# Shaping a minibinder against an archaeal synthase

An isoleucine juts from a helix of the target, the probable cyclic pyranopterin monophosphate synthase of Archaeoglobus fulgidus. Around it lies a hydrophobic patch, flanked by a strand edge, a loop and several lysines.

Target sequence: MELTHIEDGKVRMVDVSHKDDVDRIAVAEGYIRLRSSTIEAIINKEVAKGNVIAAANIAGVMAVKKTPELIPMCHPIPITSVKFDFDIESVGIRVKCTVKSKGKTGVEMEALTGVSVALLTIWDMVKSLEKDERGNYPKTLIEVIRVVEKVKGGKE

Starting minibinder, 77 residues: GMTDEEALREARELLEALEEGKERREDPNHVSAEEIDYLERLYKIMQRFAASRSKESKRRFNALQKKYGIEVLNLDV

Predicted structure:
């Protein structure tokens, strides 16, 4: 029989883990290569499906929130902020996702998921411009999805 | 059960709330936990209209996006 401190109805063990909730930040990034003509279409707002960056941004935020539904070993985490940065380059777009939470686990999987879905959304928004005559994607690729930074530091 | 008119009304309210939050932010690129909830609800409405057979409802949703400067998807394609 295991000894616990019990007083009428509630069993509580001393749990010091609640005292160690800290601010956690993770930054992930990735890149999608696109035709230069597709980049020009994005800049000039000529993509028929709509605003590519805005669509990628909102889809990425939703992916961050839905990470525990997609990655089996990730538990729900109280996300306090999400930030996306898009750097439009001559032959591609660099996407960076910064996720903040206060808790006991890091948020790098959330940042990675956000970047991944943002990149897929860019691809889907511009795919008619990227296909060749056979319907293949000879120049489109997503590359180097990685964790850029993790910060564990509790100020207040 | 939500009708197209109810969905458009909710979308307008969510877009107004997001615009007000944007004006209060010190960093315009950060989305708070409350704003993430608003975006999720808006995203579900957007998916509803993307699947809709009503061209008129799609055009009305596009007009709301444009009015609030978000312009995420052009549902007329």
């Amino acid at each position: 029989m295991e000894l616990t401190h019990i007083e009428d109805g509630k069993v509580r063990m001393v749990d010091v883990s609640h005292k160690d909730d800290v601010d956690r930040i993770a930054v992930a990034e990735g890149y999608i290569r696109l035709r230069s003509s597709t980049i020009e279409a994005i800049i000039n707002k000529e993509v028929a499906k709509g605003n590519v960056i805005a669509a990628a941004n909102i889809a990425g935020v939703m992916a961050v929130k839905k990470t525990p539904e997609l990655i089996p070993m990730c538990h729900p985490i109280p996300i306090t902020s999400v930030k996306f940065d898009f750097d439009i380059e001559s032959v591609g777009i660099r996407v960076k996702c910064t996720v903040k939470s206060k808790g006991k686990t890091g948020v790098e999987m959330e940042a990675l998921t956000g970047v991944s879905v943002a990149l897929l959304t860019i691809w889907d928004m511009v795919k008619s411009l990227e296909k060749d005559e056979r319907g293949n994607y000879p120049k489109t690729l997503i590359e180097v999805i990685r964790v850029v930074e993790k910060v564990k530091g509790g100020k207040e | 059960g939500m009708t197209d008119e109810e969905a458009l009304r909710e979308a307008r309210e969510l877009l107004e709330a997001l615009e007000e939050g944007k004006e209060r932010r010190e960093d315009p690129n950060h989305v708070s936990a409350e704003e993430i909830d608003y975006l999720e609800r808006l995203y579900k409405i957007m998916q509803r209209f993307a699947a809709s057979r009503s061209k008129e409802s799609k055009r009305r949703f596009n007009a709301l996006q444009k009015k609030y400067g978000i312009e995420v998807l052009n549902l007329d394609v």

All structures and outcomes here are computed predictions, not experimental measurements. Each design is made from, and compared with, the current lead, initially the starting minibinder.

## Design 1: V31F

Q: The binder's loop residue V31 forms a backbone hydrogen bond with target V82. Does V31F leave binding unchanged?

A: Yes, predicted binding is about the same, so the substitution is set aside. F31 keeps the bond and reaches target V61, with no evident benefit.

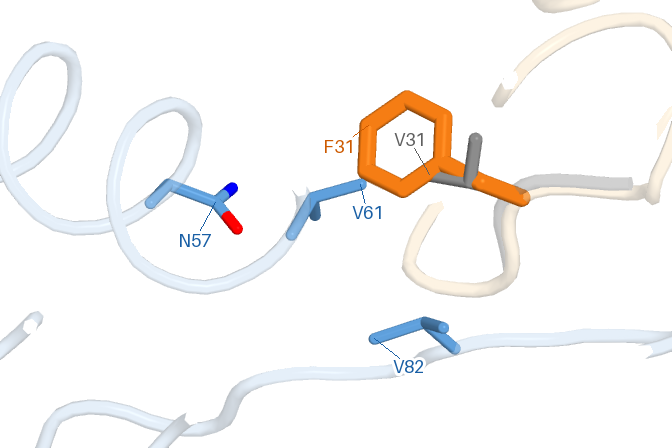
V31F near target N57, V61 and V82, with the old side chain gray, the new one orange and target residues blue. Only one of the repeated predictions is pictured each time, with dashes for its possible hydrogen bonds; the text goes by what most predictions agree on, which may be fewer bonds.

## Design 2: L73Y

Q: The binder's loop residue L73 rests against target M125. Does L73Y make the association less stable?

A: Yes, it is predicted to be less stable, and L73 stays. The binder cannot be placed reliably, so poor accommodation of the larger ring is only a guess.

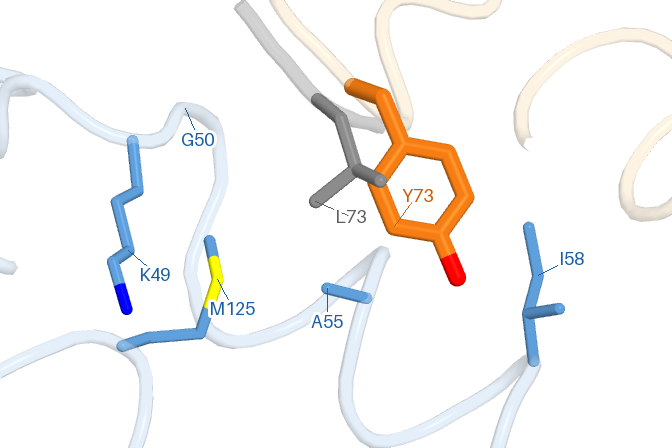
L73Y near target K49, A55 and M125.

## Design 3: I36Y

Q: I36, on the binder's second helix, contacts target V61 and K65. Should I36Y be considered a gain-of-binding variant?

A: No, it is predicted to lose binding and is dropped. No dependable pose emerges; tyrosine may be too bulky here.

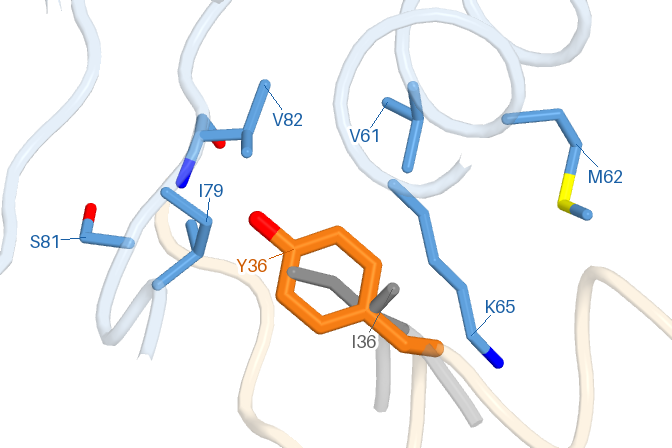
I36Y near target V61, K65 and V82.

## Design 4: H30E

Q: The binder's loop residue H30 lies against target K83. Is H30E likely to gain or lose affinity?

A: It is predicted to gain a great deal, and becomes the current lead. E30 keeps the K83 contact, hydrogen-bonds to target S81 and forms a salt bridge with target K100. A carboxylate probably suits these lysine-bearing strands better than a mostly neutral histidine.

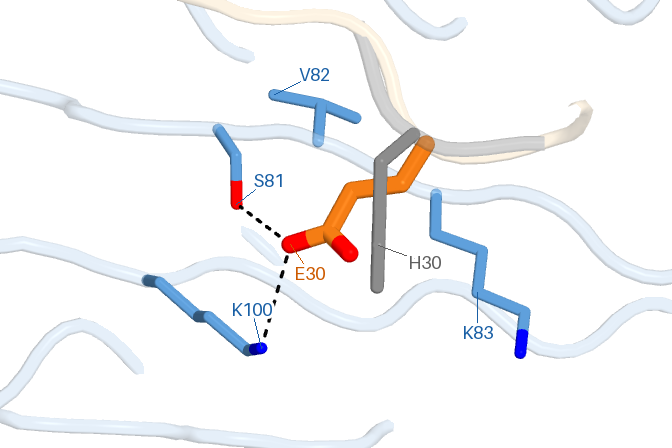
H30E near target S81, K83 and K100.

## Design 5: E40R

Q: E40, on the binder's second helix, contacts target M62 and forms a salt bridge with target K65. Does E40R leave binding unchanged?

A: No, predicted binding goes down, so E40 stays. R40 still touches M62 but loses K65, plausibly because the positive charges repel.

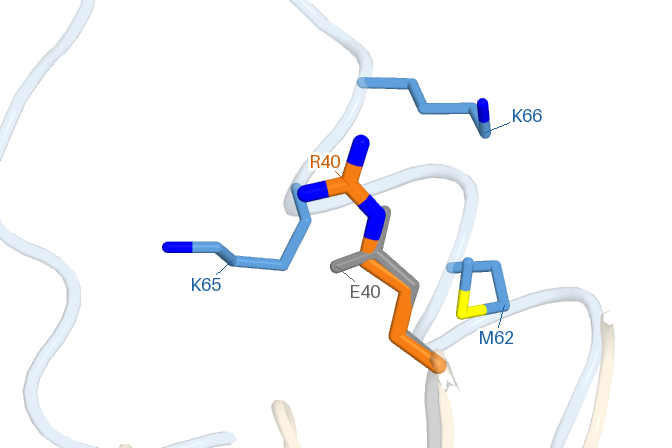
E40R near target M62, K65 and K66.

## Design 6: L73K

Q: Does L73K, replacing the binder leucine beside target M125, destabilize the association?

A: Yes, the modelled association weakens, and the current lead stands. K73 trades M125 for a backbone hydrogen bond with target K49, while binder V72 loses target N51 and A54. Leucine's hydrophobic contact may help seat this loop.

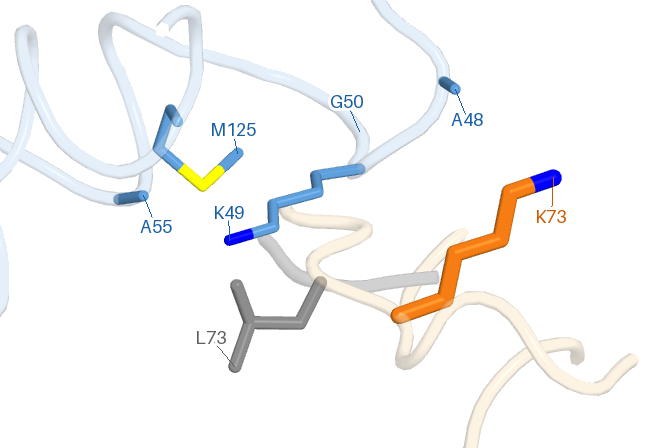
L73K near target A48, K49 and M125.

## Design 7: V31F

Q: With E30 in place, binder V31 both touches target V82 and bonds to its backbone. Does V31F now count as a gain in binding?

A: No, it is predicted to be neutral and is not kept. F31 preserves the hydrogen bond but gives up the packing, which apparently matters little.

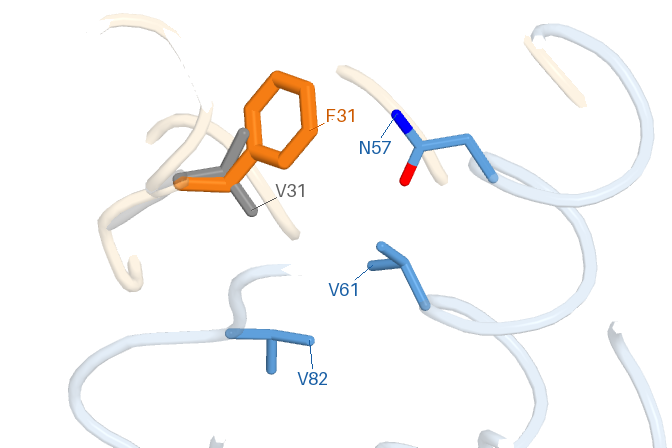
V31F beside target N57, V61 and V82.

## Design 8: V31P/I70L

Q: Binder V31 bonds to target V82, while the binder's loop residue I70 grazes target N51 and A54. Is V31P/I70L likely to gain or lose affinity?

A: A loss is predicted, and both substitutions are dropped. P31 only brushes V82, L70 finds no lasting contact, and binder A33 loses target T80. Proline lacks the amide hydrogen used in strand pairing, a plausible cause, though neither substitution is tested alone.

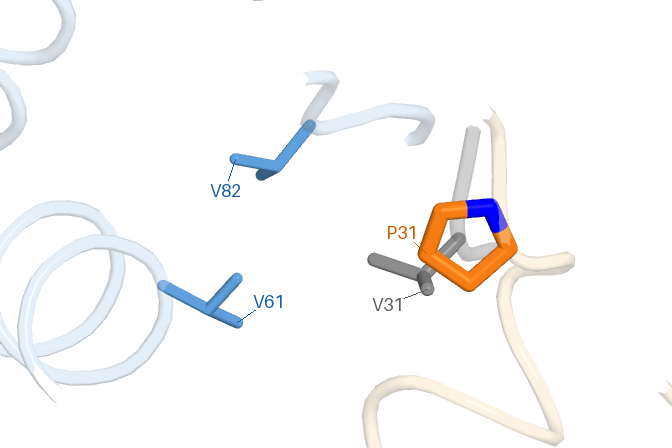
V31P near target V61 and V82.

## Design 9: A33L/E40Q

Q: On the binder's second helix, A33 touches target T80 and bonds to its backbone, while E40 pairs with target K65. Does A33L/E40Q leave binding unchanged?

A: No, predicted binding falls sharply, and neither is kept. L33 retains the bond but loses the packing, and Q40 replaces the salt bridge with a hydrogen bond. Added bulk, lost charge or both could be responsible.

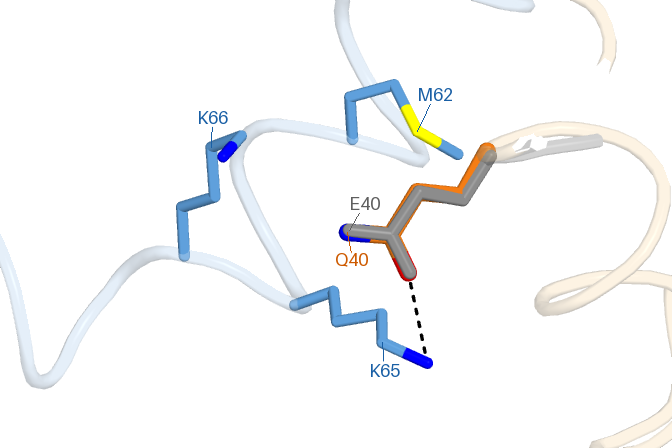
E40Q near target M62, K65 and K66.

## Design 10: V31Y

Q: Does V31Y, at the binder position paired with target V82, make the association less stable?

A: No, computed stability is about the same, and the current lead stands. Like phenylalanine, tyrosine loses the V82 packing but keeps the backbone bond, suggesting that rings are tolerated while this pairing survives.

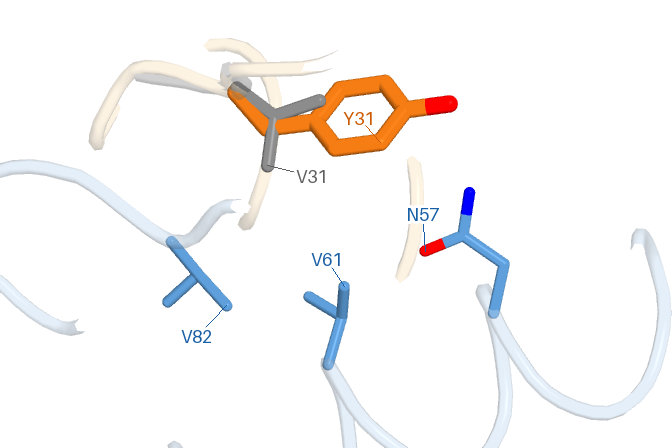
V31Y near target N57, V61 and V82.

## Design 11: I36W/L73A

Q: Binder I36 sits against target V61 and V82, and binder L73 against target M125. Should I36W/L73A be considered a gain-of-binding variant?

A: No, the predicted loss is large, and the pair is discarded. There is no trustworthy pose to inspect. Tryptophan may crowd its site and alanine may fall short of M125, but their effects cannot be separated.

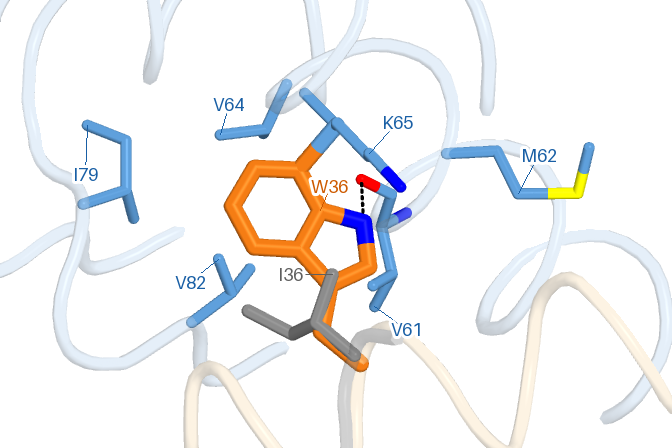
I36W near target V61, K65 and V82.

## Design 12: K44P

Q: K44, on the binder's second helix, makes no persistent target contact. Is K44P likely to gain or lose affinity?

A: It is predicted to gain, and joins E30 in the current lead. P44 also stays clear of the target. Binder V72 gains target I58, while other contacts lapse, including binder E40's salt bridge to target K65. These changes do not explain the gain; proline might act by reshaping the helix.

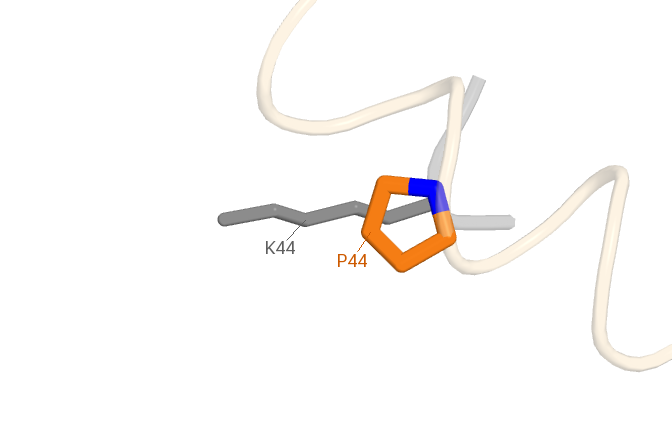
K44P, with no target residue close enough to be drawn.

## Design 13: V72L/L73R

Q: The binder's loop residue V72 bonds to the backbone of target N51 and touches target A54, A55 and I58; binder L73 meets target M125. Does V72L/L73R leave binding unchanged?

A: No, predicted binding declines, so neither is kept. L72 retains only A55. R73 leaves M125 and bonds to the backbone of target V47, A48 and K49, while binder N74 loses its bonds there. The new polar contacts apparently fail to repay the losses, though either substitution could be at fault.

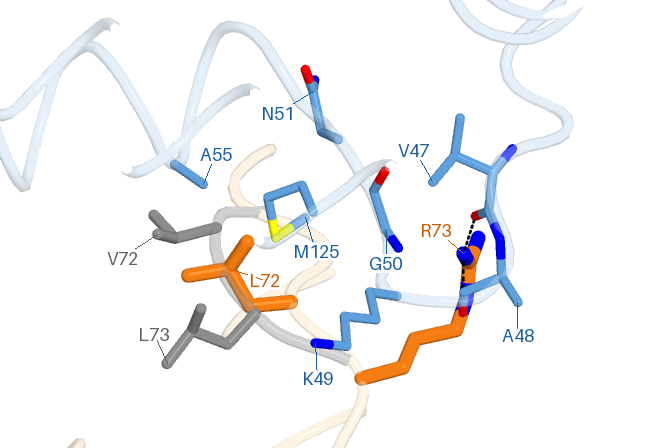
V72L/L73R, with the old binder laid onto the new pose, near target V47, A48, K49, N51, A55 and M125.

## Design 14: V31F/I70F

Q: Binder V31 bonds to target V82, and binder I70 now has no stable target contact. Does V31F/I70F make the association less stable?

A: No, it is predicted to be more stable, and both enter the current lead. F31 keeps its bond and covers target I58 and V61, while F70 also reaches I58. The rings probably bury more of the hydrophobic patch. V31F alone is neutral in earlier backgrounds, but I70F is never isolated, so the credit stays with the pair.

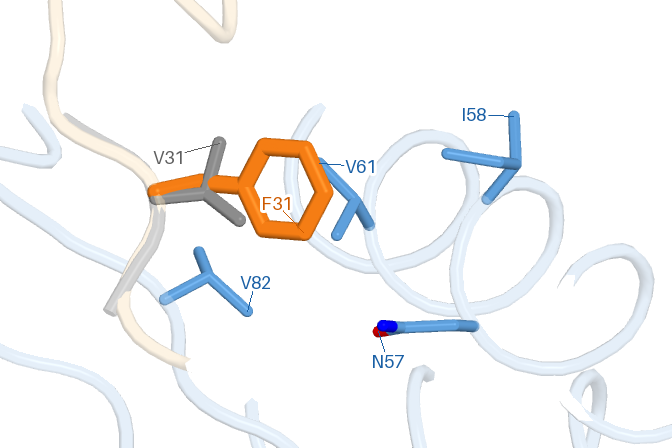
V31F near target N57, I58, V61 and V82.

## Design 15: E40L

Q: Binder E40 still lies against target M62 and K65, without a salt bridge. Is E40L a gain-of-binding variant?

A: No, it is expected to lose binding, and E40 stays. L40 touches the same residues, so contacts offer no explanation. Negative charge near the target's lysines may help even without a direct bridge, consistent with the arginine and glutamine designs.

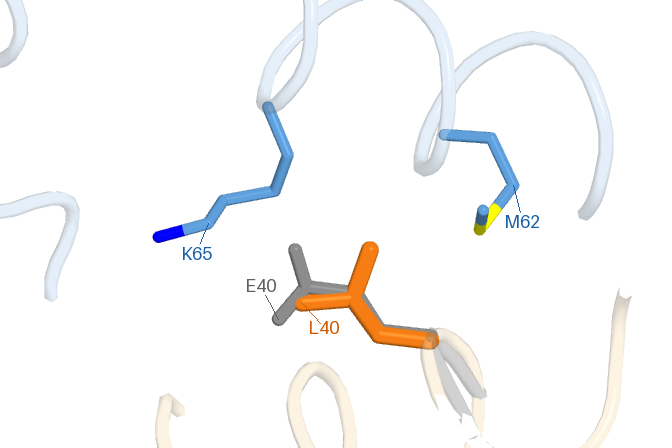
E40L near target M62 and K65.

## Design 16: V72L

Q: Binder V72 bonds to target N51 and nestles against target A54, A55 and I58. Is V72L alone likely to gain or lose affinity?

A: It is predicted to lose heavily, so V72 stays. L72 keeps those contacts except A55. That modest change hardly explains so large a drop, but compact, beta-branched valine may better fit both surface and backbone.

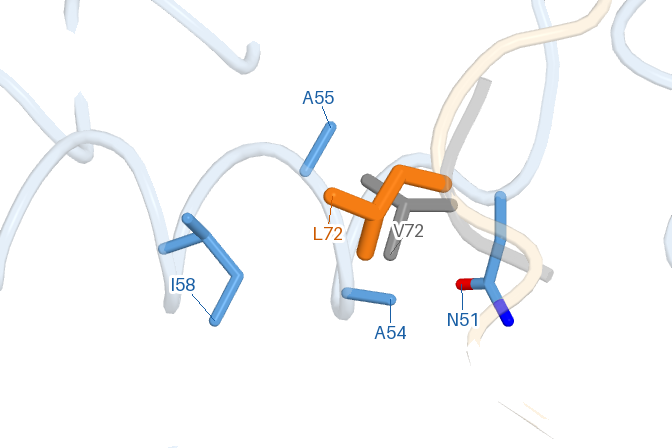
V72L near target N51, A54, A55 and I58.

## The final design

Design 14 is the overall best. It carries H30E/V31F/K44P/I70F and is predicted to bind far better than the start, with a confidently modelled interface.

Final sequence: GMTDEEALREARELLEALEEGKERREDPNEFSAEEIDYLERLYPIMQRFAASRSKESKRRFNALQKKYGFEVLNLDV

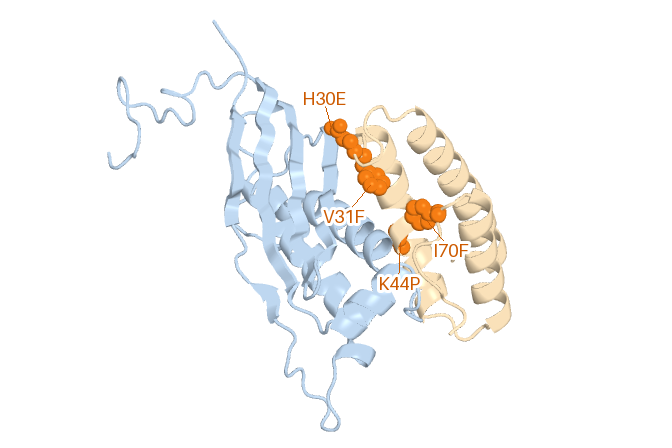
The whole final complex, target pale blue and binder pale orange, with side chains that differ from the start as orange spheres.

## What this target wants

Along the target's strands, the predictions favor acidic side chains and backbone pairing. Binder D27 pairs with target K83, and binder E30 with target S81 and K100. Binder positions 31 and 33 bond to the backbone of target V82 and T80.

Over the target's I58 and V61 patch, they favor hydrophobic cover from binder F31, I36, L39, Y43 and F70. Shape appears to matter nearby, with valine preferred at binder position 72 and leucine at 73, while binder N74 bonds to the target's loop. Glutamate is favored at binder position 40, and proline at 44 for unclear reasons.

In the binder, the predictions argue against large rings at 36, removing the acid at 40, leucine at 72 and replacing L73. Proline at 31 and leucine at 33 are also suspect, though each is seen only alongside another substitution.